Interviewer: What is the target?

Designer: It is an NTF2-like N-terminal transpeptidase domain-containing protein from Bacillales. The site consists mainly of strands and neighboring loops, against which a 63-residue minibinder lays its own strands.

Interviewer: The target sequence is: MFQILDKKGHSEVQEAANSFIQVLENKEYEKLGNVLEKQSYTSLDYTLEEVIDKYDRIFNGINITNIHASKIALEKVKNHGYELSYQLSFTTPLGTVENLNYHTKINKTDGQYLVKWDPSLIFPGMEGKDKVAFHYLEAERGEIKDHSGNGLAVNEDFKWVGVVPKELGQGNEKNITLQRISQQFEIPIEEINQKLNQSWVKDDLFVPLKIIESNKAEIMPGAD

The starting binder is: MKRYRAIYIVSENEDGERTPRLLLFELLDDGKLKYIEIYDPEDNPKILEIFDVEFDFDEDDLY

Here is the predicted structure of the unmutated complex.
């Protein structure tokens, strides 16, 4: 009896883990409700919609792409629970993140194996209602060389160029501002419009467009 | 010489005070980012000097 149930349990839990990973890799966040244990996020005062919105805002808002999971491992613990471990690699505007470690539990709820969710499944160390800031700072101790190989000893900071939609105005004023941003920062106007039309965008939220060196960010309205 | 990059993780307590931490990465020679740790300024204030970090975020800057 136990051997048969354990084998069946392993197959079902592997399918649960694989389904959750597929949602992450393909950004199919509308399917999170099918793979997450509901009580795990409601106990943290999240609705499912809030969980979906958080993934969408962070991973699509930062333009994180090429999400790939690896080293997926399941370890049975007592009382029919499982530990799930995996790594994510993904591309960000600042570079490709490799082998970021994640872990959680998979429990059986109402006859179904479901992934226990908390904010650390977005980025390690996140908890509660933690938020992510798009304000990347970069410290560099090495030399930056000009085209001729001459060394410059500088620290460079990077900032997101973006907009807060309500500060763009309406009609002609908005169009003029967007054209200036497009020309100033060399962002195609159609790309700006695409980012402004993303599902998570709200009038009072910063919408990142492009990361640049801090010394080129002085014209940006509404962000810094 | 090692180079670093970070993404900000911002917590807020019940009094509205924000406590930023850094999701810290090493920038490798091929442009890849290798995770180091989630950095808490209270545990290692020396890293603040390296990053020249300022923790004054408006609500519009957070996700």
């Amino acid at each position: 009896m136990f051997q048969i149930l354990d084998k069946k349990g392993h197959s079902e839990v592997q399918e649960a883990a694989n389904s959750f990973i597929q949602v992450l890799e393909n950004k199919e966040y509308e399917k999170l409700g099918n793979v997450l244990e509901k009580q795990s996020y409601t106990s943290l005062d999240y609705t499912l919609e809030e969980v979906i919105d958080k993934y969408d805002r962070i991973f699509n808002g930062i333009n994180i792409t090429n999400i790939h999971a690896s080293k997926i491992a399941l370890e049975k613990v007592k009382n029919h629970g499982y530990e799930l471990s995996y790594q994510l690699s993904f591309t960000t505007p600042l570079g490709t993140v490799e082998n970021l470690n994640y872990h959680t539990k998979i429990n059986k709820t109402d006859g179904q194996y479901l992934v226990k969710w908390d904010p650390s499944l977005i980025f390690p160390g996140m908890e509660g209602k933690d938020k992510v800031a798009f304000h990347y700072l970069e410290a560099e101790r090495g030399e930056i060389k000009d085209h001729s190989g001459n060394g410059l000893a500088v620290n460079e900071d990077f900032k997101w160029v973006g907009v807060v939609p309500k500060e763009l105005g309406q009609g002609n004023e908005k169009n003029i501002t967007l054209q200036r941003i497009s020309q100033q920062f060399e962002i195609p106007i159609e790309e700006i419009n695409q980012k402004l039309n993303q599902s998570w965008v709200k009038d009072d939220l910063f919408v990142p467009l492009k990361i640049i060196e801090s010394n080129k960010a002085e014209i940006m309205p509404g962000a810094d | 010489m090692k180079r670093y990059r970070a993404i900000y993780i911002v917590s807020e307590n019940e009094d509205g005070e924000r406590t930023p931490r850094l999701l810290l990465f090493e920038l490798l020679d091929d442009g890849k980012l290798k995770y180091i740790e989630i950095y808490d300024p209270e545990d290692n204030p020396k890293i603040l000097e390296i990053f020249d970090v300022e923790f004054d975020f408006d609500e519009d800057d957070l996700y």

What kind of evidence do we have?

Designer: All structures are computer models, and the effects on binding are predicted from them, not measured. Each trial is compared with the parent, the best design so far.

Interviewer: What does D29E do, in a binder loop?

Designer: It ranks about the same, so the parent stays. Neither acidic side chain makes a lasting contact with the target.

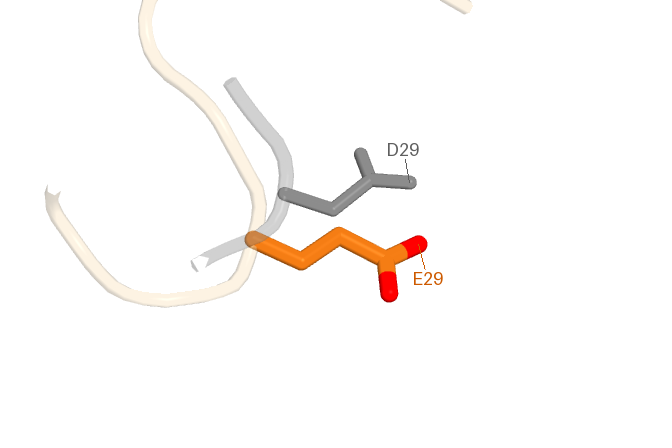
D29E has no target residue near enough to draw; close-ups show old side chains in gray, new ones in orange and target residues in blue. Here and below, any dashes link polar atoms that lie close in one sampled model; only those that persist from model to model count as bonds in the text.

Interviewer: And Y8F with V10R, on the first strand?

Designer: The pair ranks worse. Backbone hydrogen bonds to target A133 and K131 survive, but position 8 loses its packing against target L137. The arginine also brings positive charge near target K131, suggesting repulsion. Either replacement could be responsible.

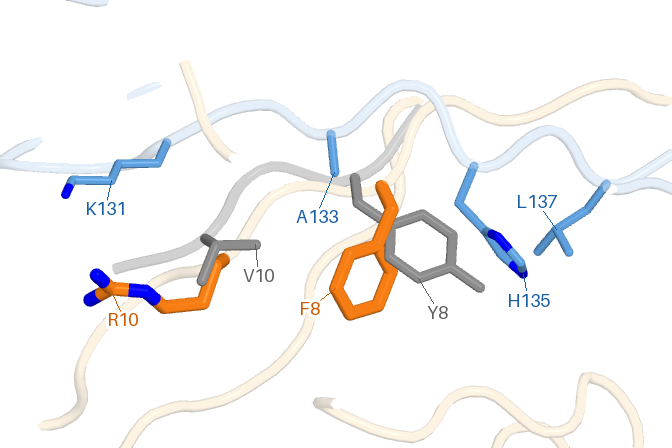
Y8F and V10R with target K131, A133, H135 and L137.

Interviewer: What about the loop replacement E59D?

Designer: It is predicted to be tolerated, but is not kept. The shorter acid loses the salt bridge to target K131, so that bridge appears dispensable here.

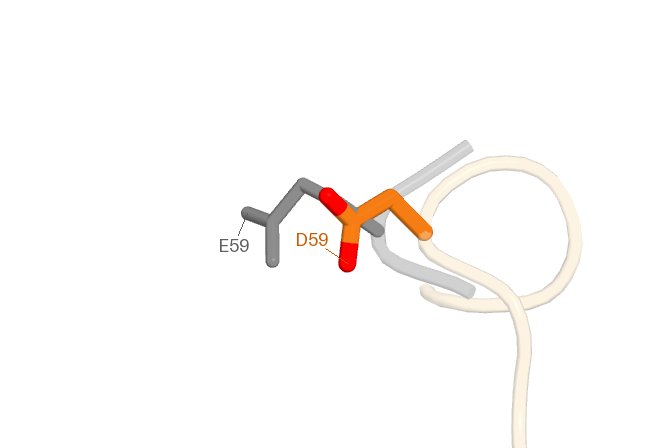
E59D, with the old binder overlaid on the new pose and no target residue close enough to show.

Interviewer: How do F25H, on the second strand, and F57M, in a loop, fare?

Designer: They give a far poorer predicted binder. F25 rests against target V97, which the more polar histidine only grazes. Methionine keeps F57's contact with target H135 but loses A133, and the binder shifts. Reduced hydrophobic packing at either position may explain it.

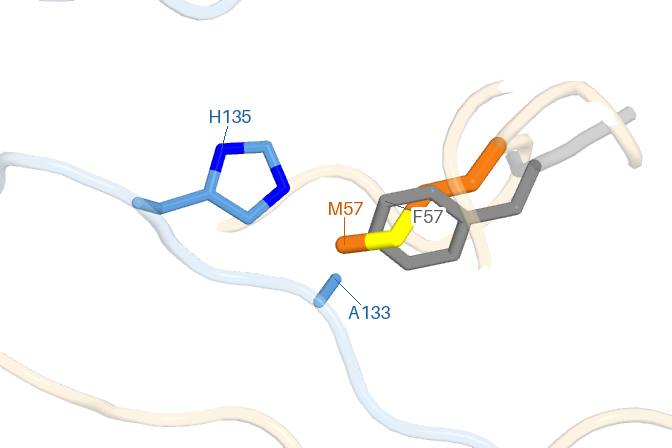
F57M with target A133 and H135, the old binder overlaid on the new pose.

Interviewer: What happens with I7F, on the first strand?

Designer: It ranks worse. Isoleucine only brushes target V132 and A133, whereas phenylalanine reaches target I62 and L94. The binder moves, gaining some hydrogen bonds but losing those from its R21 to target G125 and its L33 to target E98. The bulkier ring may disturb the wider fit.

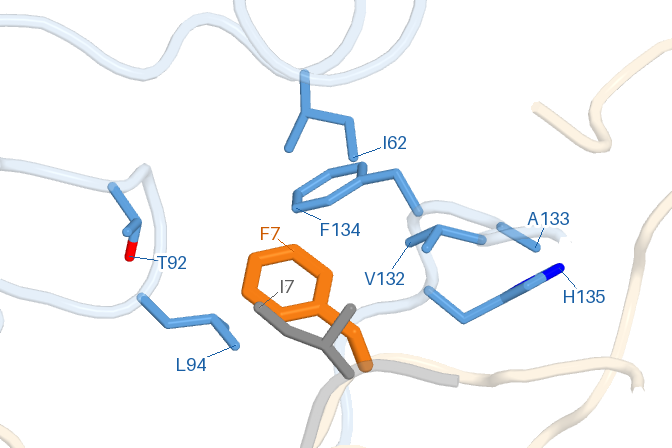
I7F in overlaid poses, with target residues including I62, L94, V132 and A133.

Interviewer: And L23W with F25Q, both on the second strand?

Designer: These are predicted to be severely damaging. In the parent, L23 meets target F123 and F25 meets target V97. The variant cannot be placed reliably, so its contacts are unknown; crowding by tryptophan and glutamine's polarity are only possible causes.

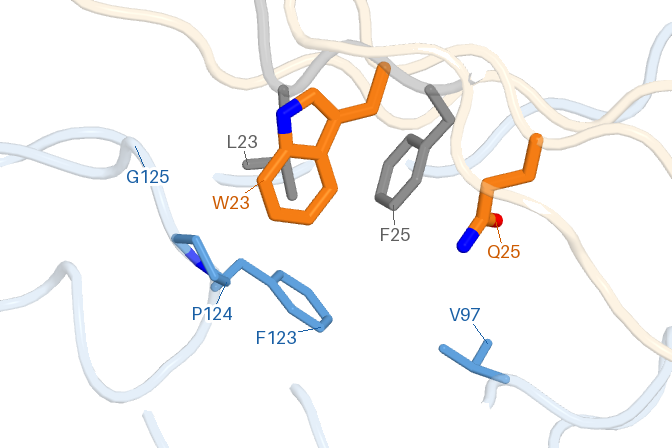
L23W and F25Q with target V97, F123, P124 and G125.

Interviewer: What does I38E do on the third strand?

Designer: The ranking hardly moves, and the parent stays. Isoleucine lies against target G125, while glutamate scarcely reaches it. Binder I9 picks up that contact, perhaps compensating.

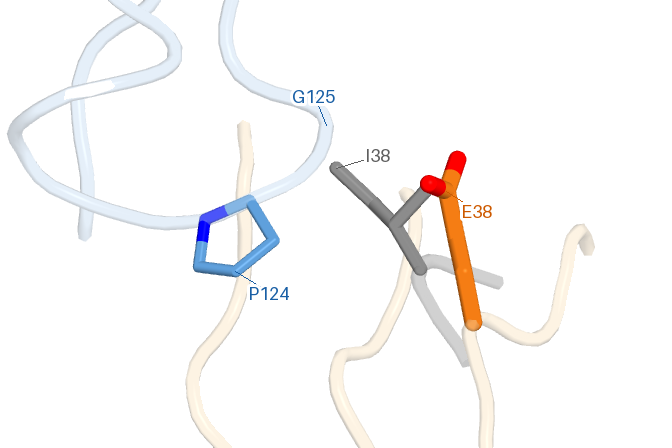
I38E with target P124 and G125.

Interviewer: And K32R, on the same strand?

Designer: It ranks better and becomes the parent. Both side chains lie against target E98 and form a salt bridge with it. The pose shifts, however: binder A6 gains a backbone hydrogen bond with target H135, while binder Y4 and L23 meet target A139 and P124, respectively. Arginine's longer reach may preserve the bridge while allowing that fit.

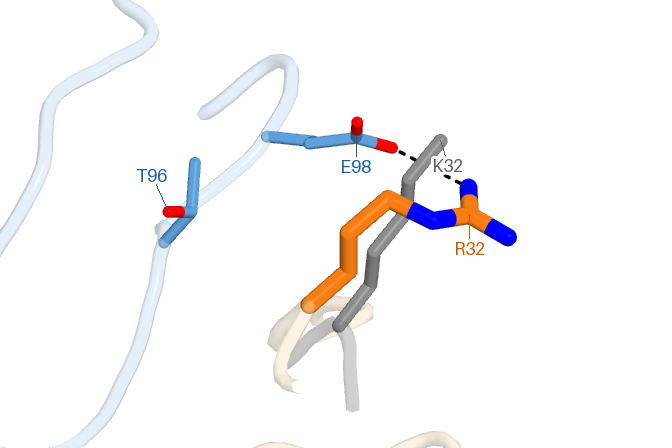
K32R with target T96 and E98.

Interviewer: How does D29E fare on this parent?

Designer: Again it is predicted to be tolerated and is not adopted. Position 29 still has no stable target contact, and a new salt bridge between binder R3 and target E138 brings no evident benefit.

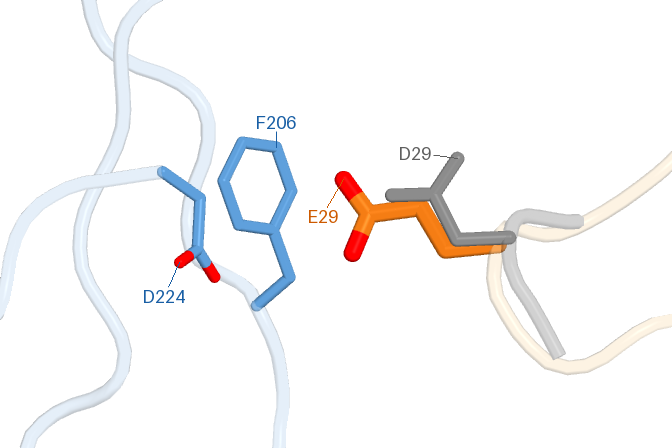
D29E in overlaid poses, with target F206 and D224.

Interviewer: What about I9V, on the first strand?

Designer: It ranks far worse. Valine retains contact with target M126 and D130 but loses G125, and the shifted binder gives up the backbone bond from its A6 to target H135. Isoleucine's extra carbon may help seat the whole strand.

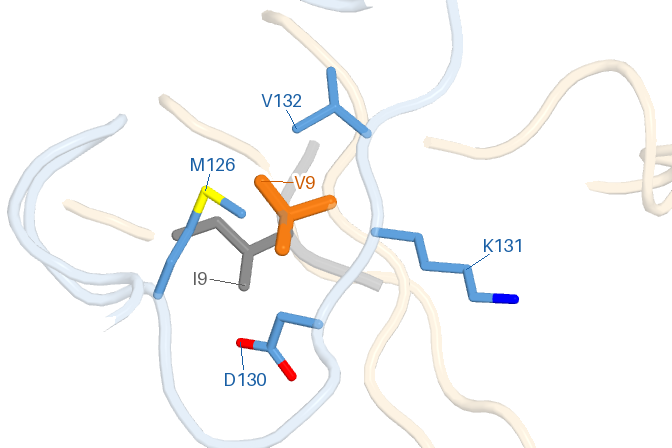
I9V in overlaid poses, with target M126, D130, K131 and V132.

Interviewer: And Y63R, at the binder's tail?

Designer: That is a poorer predicted binder. Arginine keeps tyrosine's contacts with target R57, I62 and V132 and adds K54 and I58. Yet the binder moves, and its first strand loses hydrogen bonds to target L94 and H135. Those losses may outweigh the local gains.

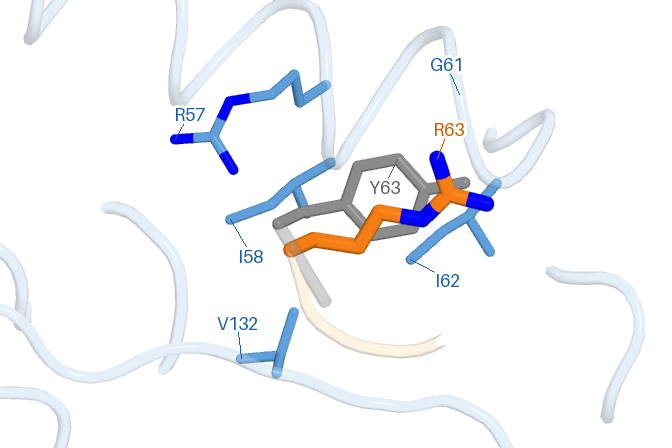
Y63R in overlaid poses, with target R57, I58, G61, I62 and V132.

Interviewer: What comes of the loop replacements E54Q and E59Q?

Designer: Together they rank worse. Position 54 loses its hydrogen bond to target H135, and position 59 its salt bridge to target K131. Since E59D loses that bridge without a penalty, suspicion falls on E54Q, though no trial isolates it.

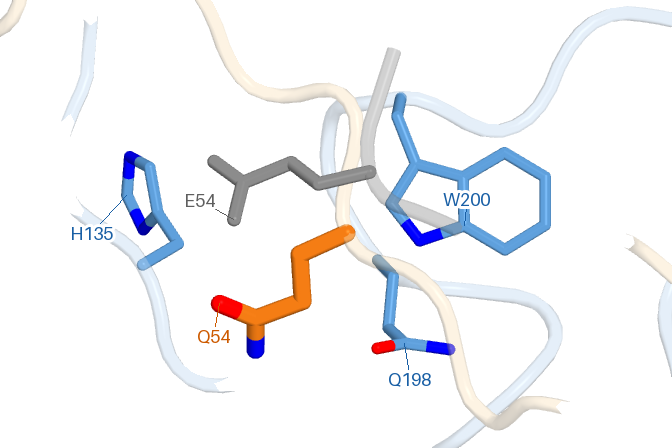
E54Q in overlaid poses, with target H135, Q198 and W200.

Interviewer: And Y4E with L24F, on the first and second strands?

Designer: The combination is predicted to be highly damaging. Y4 has a backbone hydrogen bond with target L137 and packs against L137 and A139. Glutamate trades these for a salt bridge to target R141, while F24 presses more closely on target L137 than leucine does. Lost strand pairing is a plausible cause, but the replacements' effects cannot be separated.

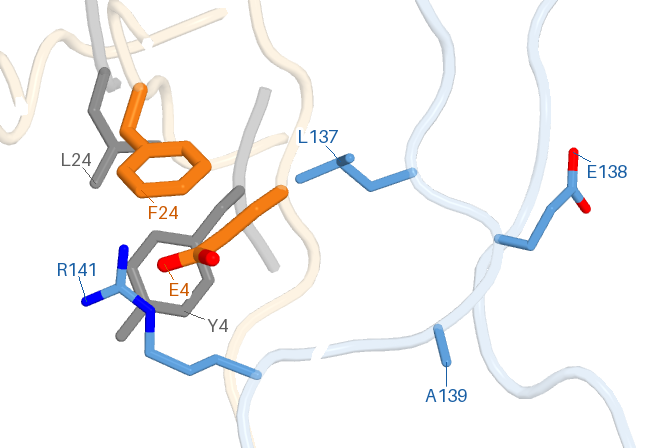
Y4E and L24F with target L137, E138, A139 and R141.

Interviewer: What does R21D do on the second strand?

Designer: It ranks level with the parent, which stays. Aspartate loses arginine's hydrogen bond to the backbone of target G125 and its salt bridge to target D130. The contacts do not explain why this costs so little.

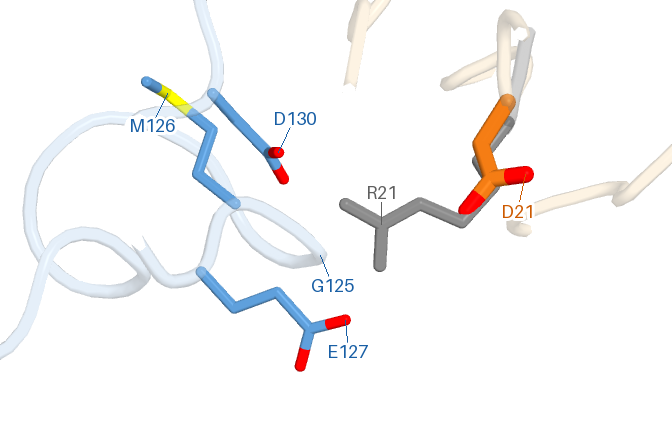
R21D with target G125, M126, E127 and D130.

Interviewer: How about I7P with I9S, on the first strand?

Designer: They rank much worse. Position 7 keeps target F134 but exchanges F123 for L94, and serine only skims target G125, M126 and D130, where I9 packs. Proline lacks a backbone NH and generally suits strands poorly, while serine offers little hydrophobic surface, so both could contribute.

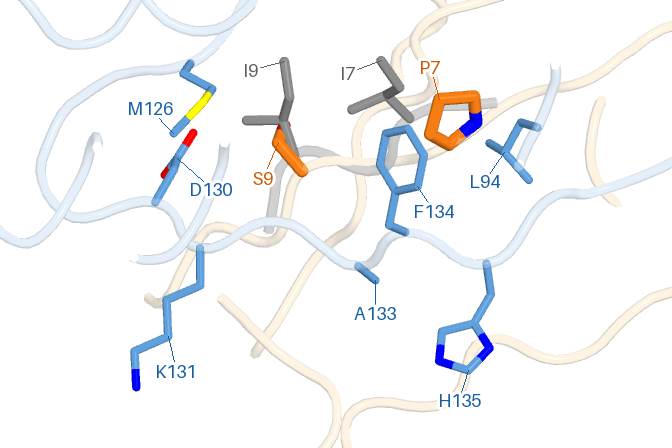
I7P and I9S in overlaid poses, with target residues including L94, M126, D130 and F134.

Interviewer: And I38V, on the third strand, with I47L, in the helix?

Designer: The pair is predicted to be advantageous and is carried forward. Valine eases off target G125, touching it and P124 only lightly. Position 47 goes from no lasting contact to a faint one with target L152. The binder resettles, with its I7 against target V132, but these small changes give no clear explanation, and neither replacement can take sole credit.

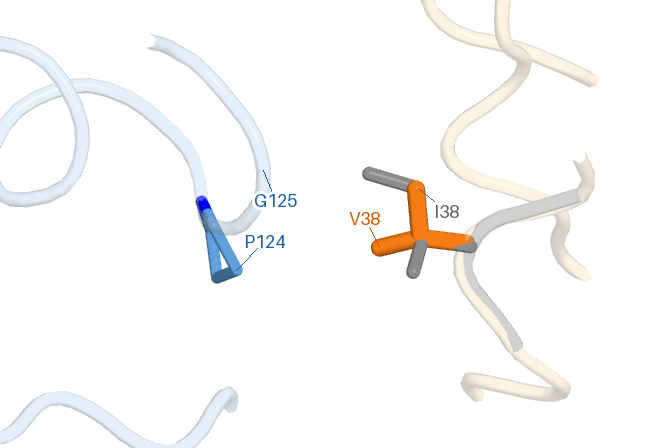
I38V in overlaid poses, with target P124 and G125.

Interviewer: What about L48F, in the helix?

Designer: It ranks worse. Leucine sits against target P208, whereas phenylalanine finds no stable partner, and the binder's first strand loses backbone bonds to target L137 and H135. The ring may be too bulky for leucine's place.

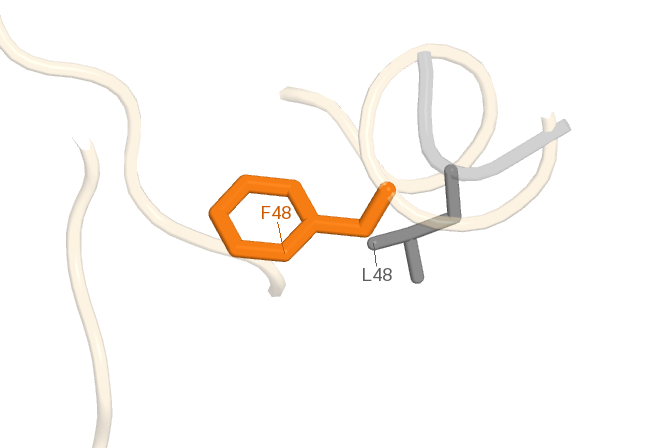
L48F in overlaid poses, with no target residue near enough to draw.

Interviewer: Which design is best overall?

Designer: The one carrying K32R, I38V and I47L. It is a far better predicted binder than the start, with a confidently modelled interface.

Its sequence is: MKRYRAIYIVSENEDGERTPRLLLFELLDDGRLKYIEVYDPEDNPKLLEIFDVEFDFDEDDLY

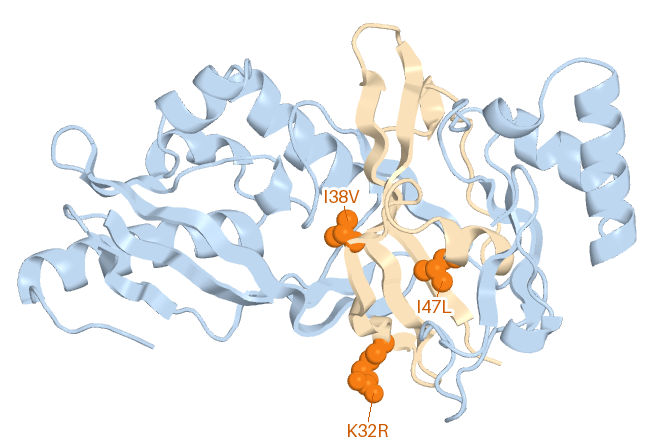
The final complex, with the target in pale blue, the binder in pale orange and side chains that differ from the start as orange spheres.

Interviewer: So what does this target want from a binder?

Designer: The predictions favor backbone pairing of binder positions 4, 6, 8 and 10 with target L137, H135, A133 and K131. On that strand they prefer isoleucine to phenylalanine at 7 and, strongly, to valine at 9. Binder L33 pairs with target T96, and arginine is preferred at 32, opposite target E98. Leucine suits 48, against target P208, and tyrosine suits 63, against target I62.

Paired replacements suggest, less directly, keeping aromatics at binder positions 4, 8, 25 and 57, leucine at 23 and glutamate at 54, and combining V38 with L47. The salt bridges from positions 21 and 59 look optional.

The predictions argue against extra bulk at 7 or 48 and, tentatively, against proline in the pairing strand or positive charge beside target K131. Added local contacts are no sure gain when they come at the expense of the strand pairing.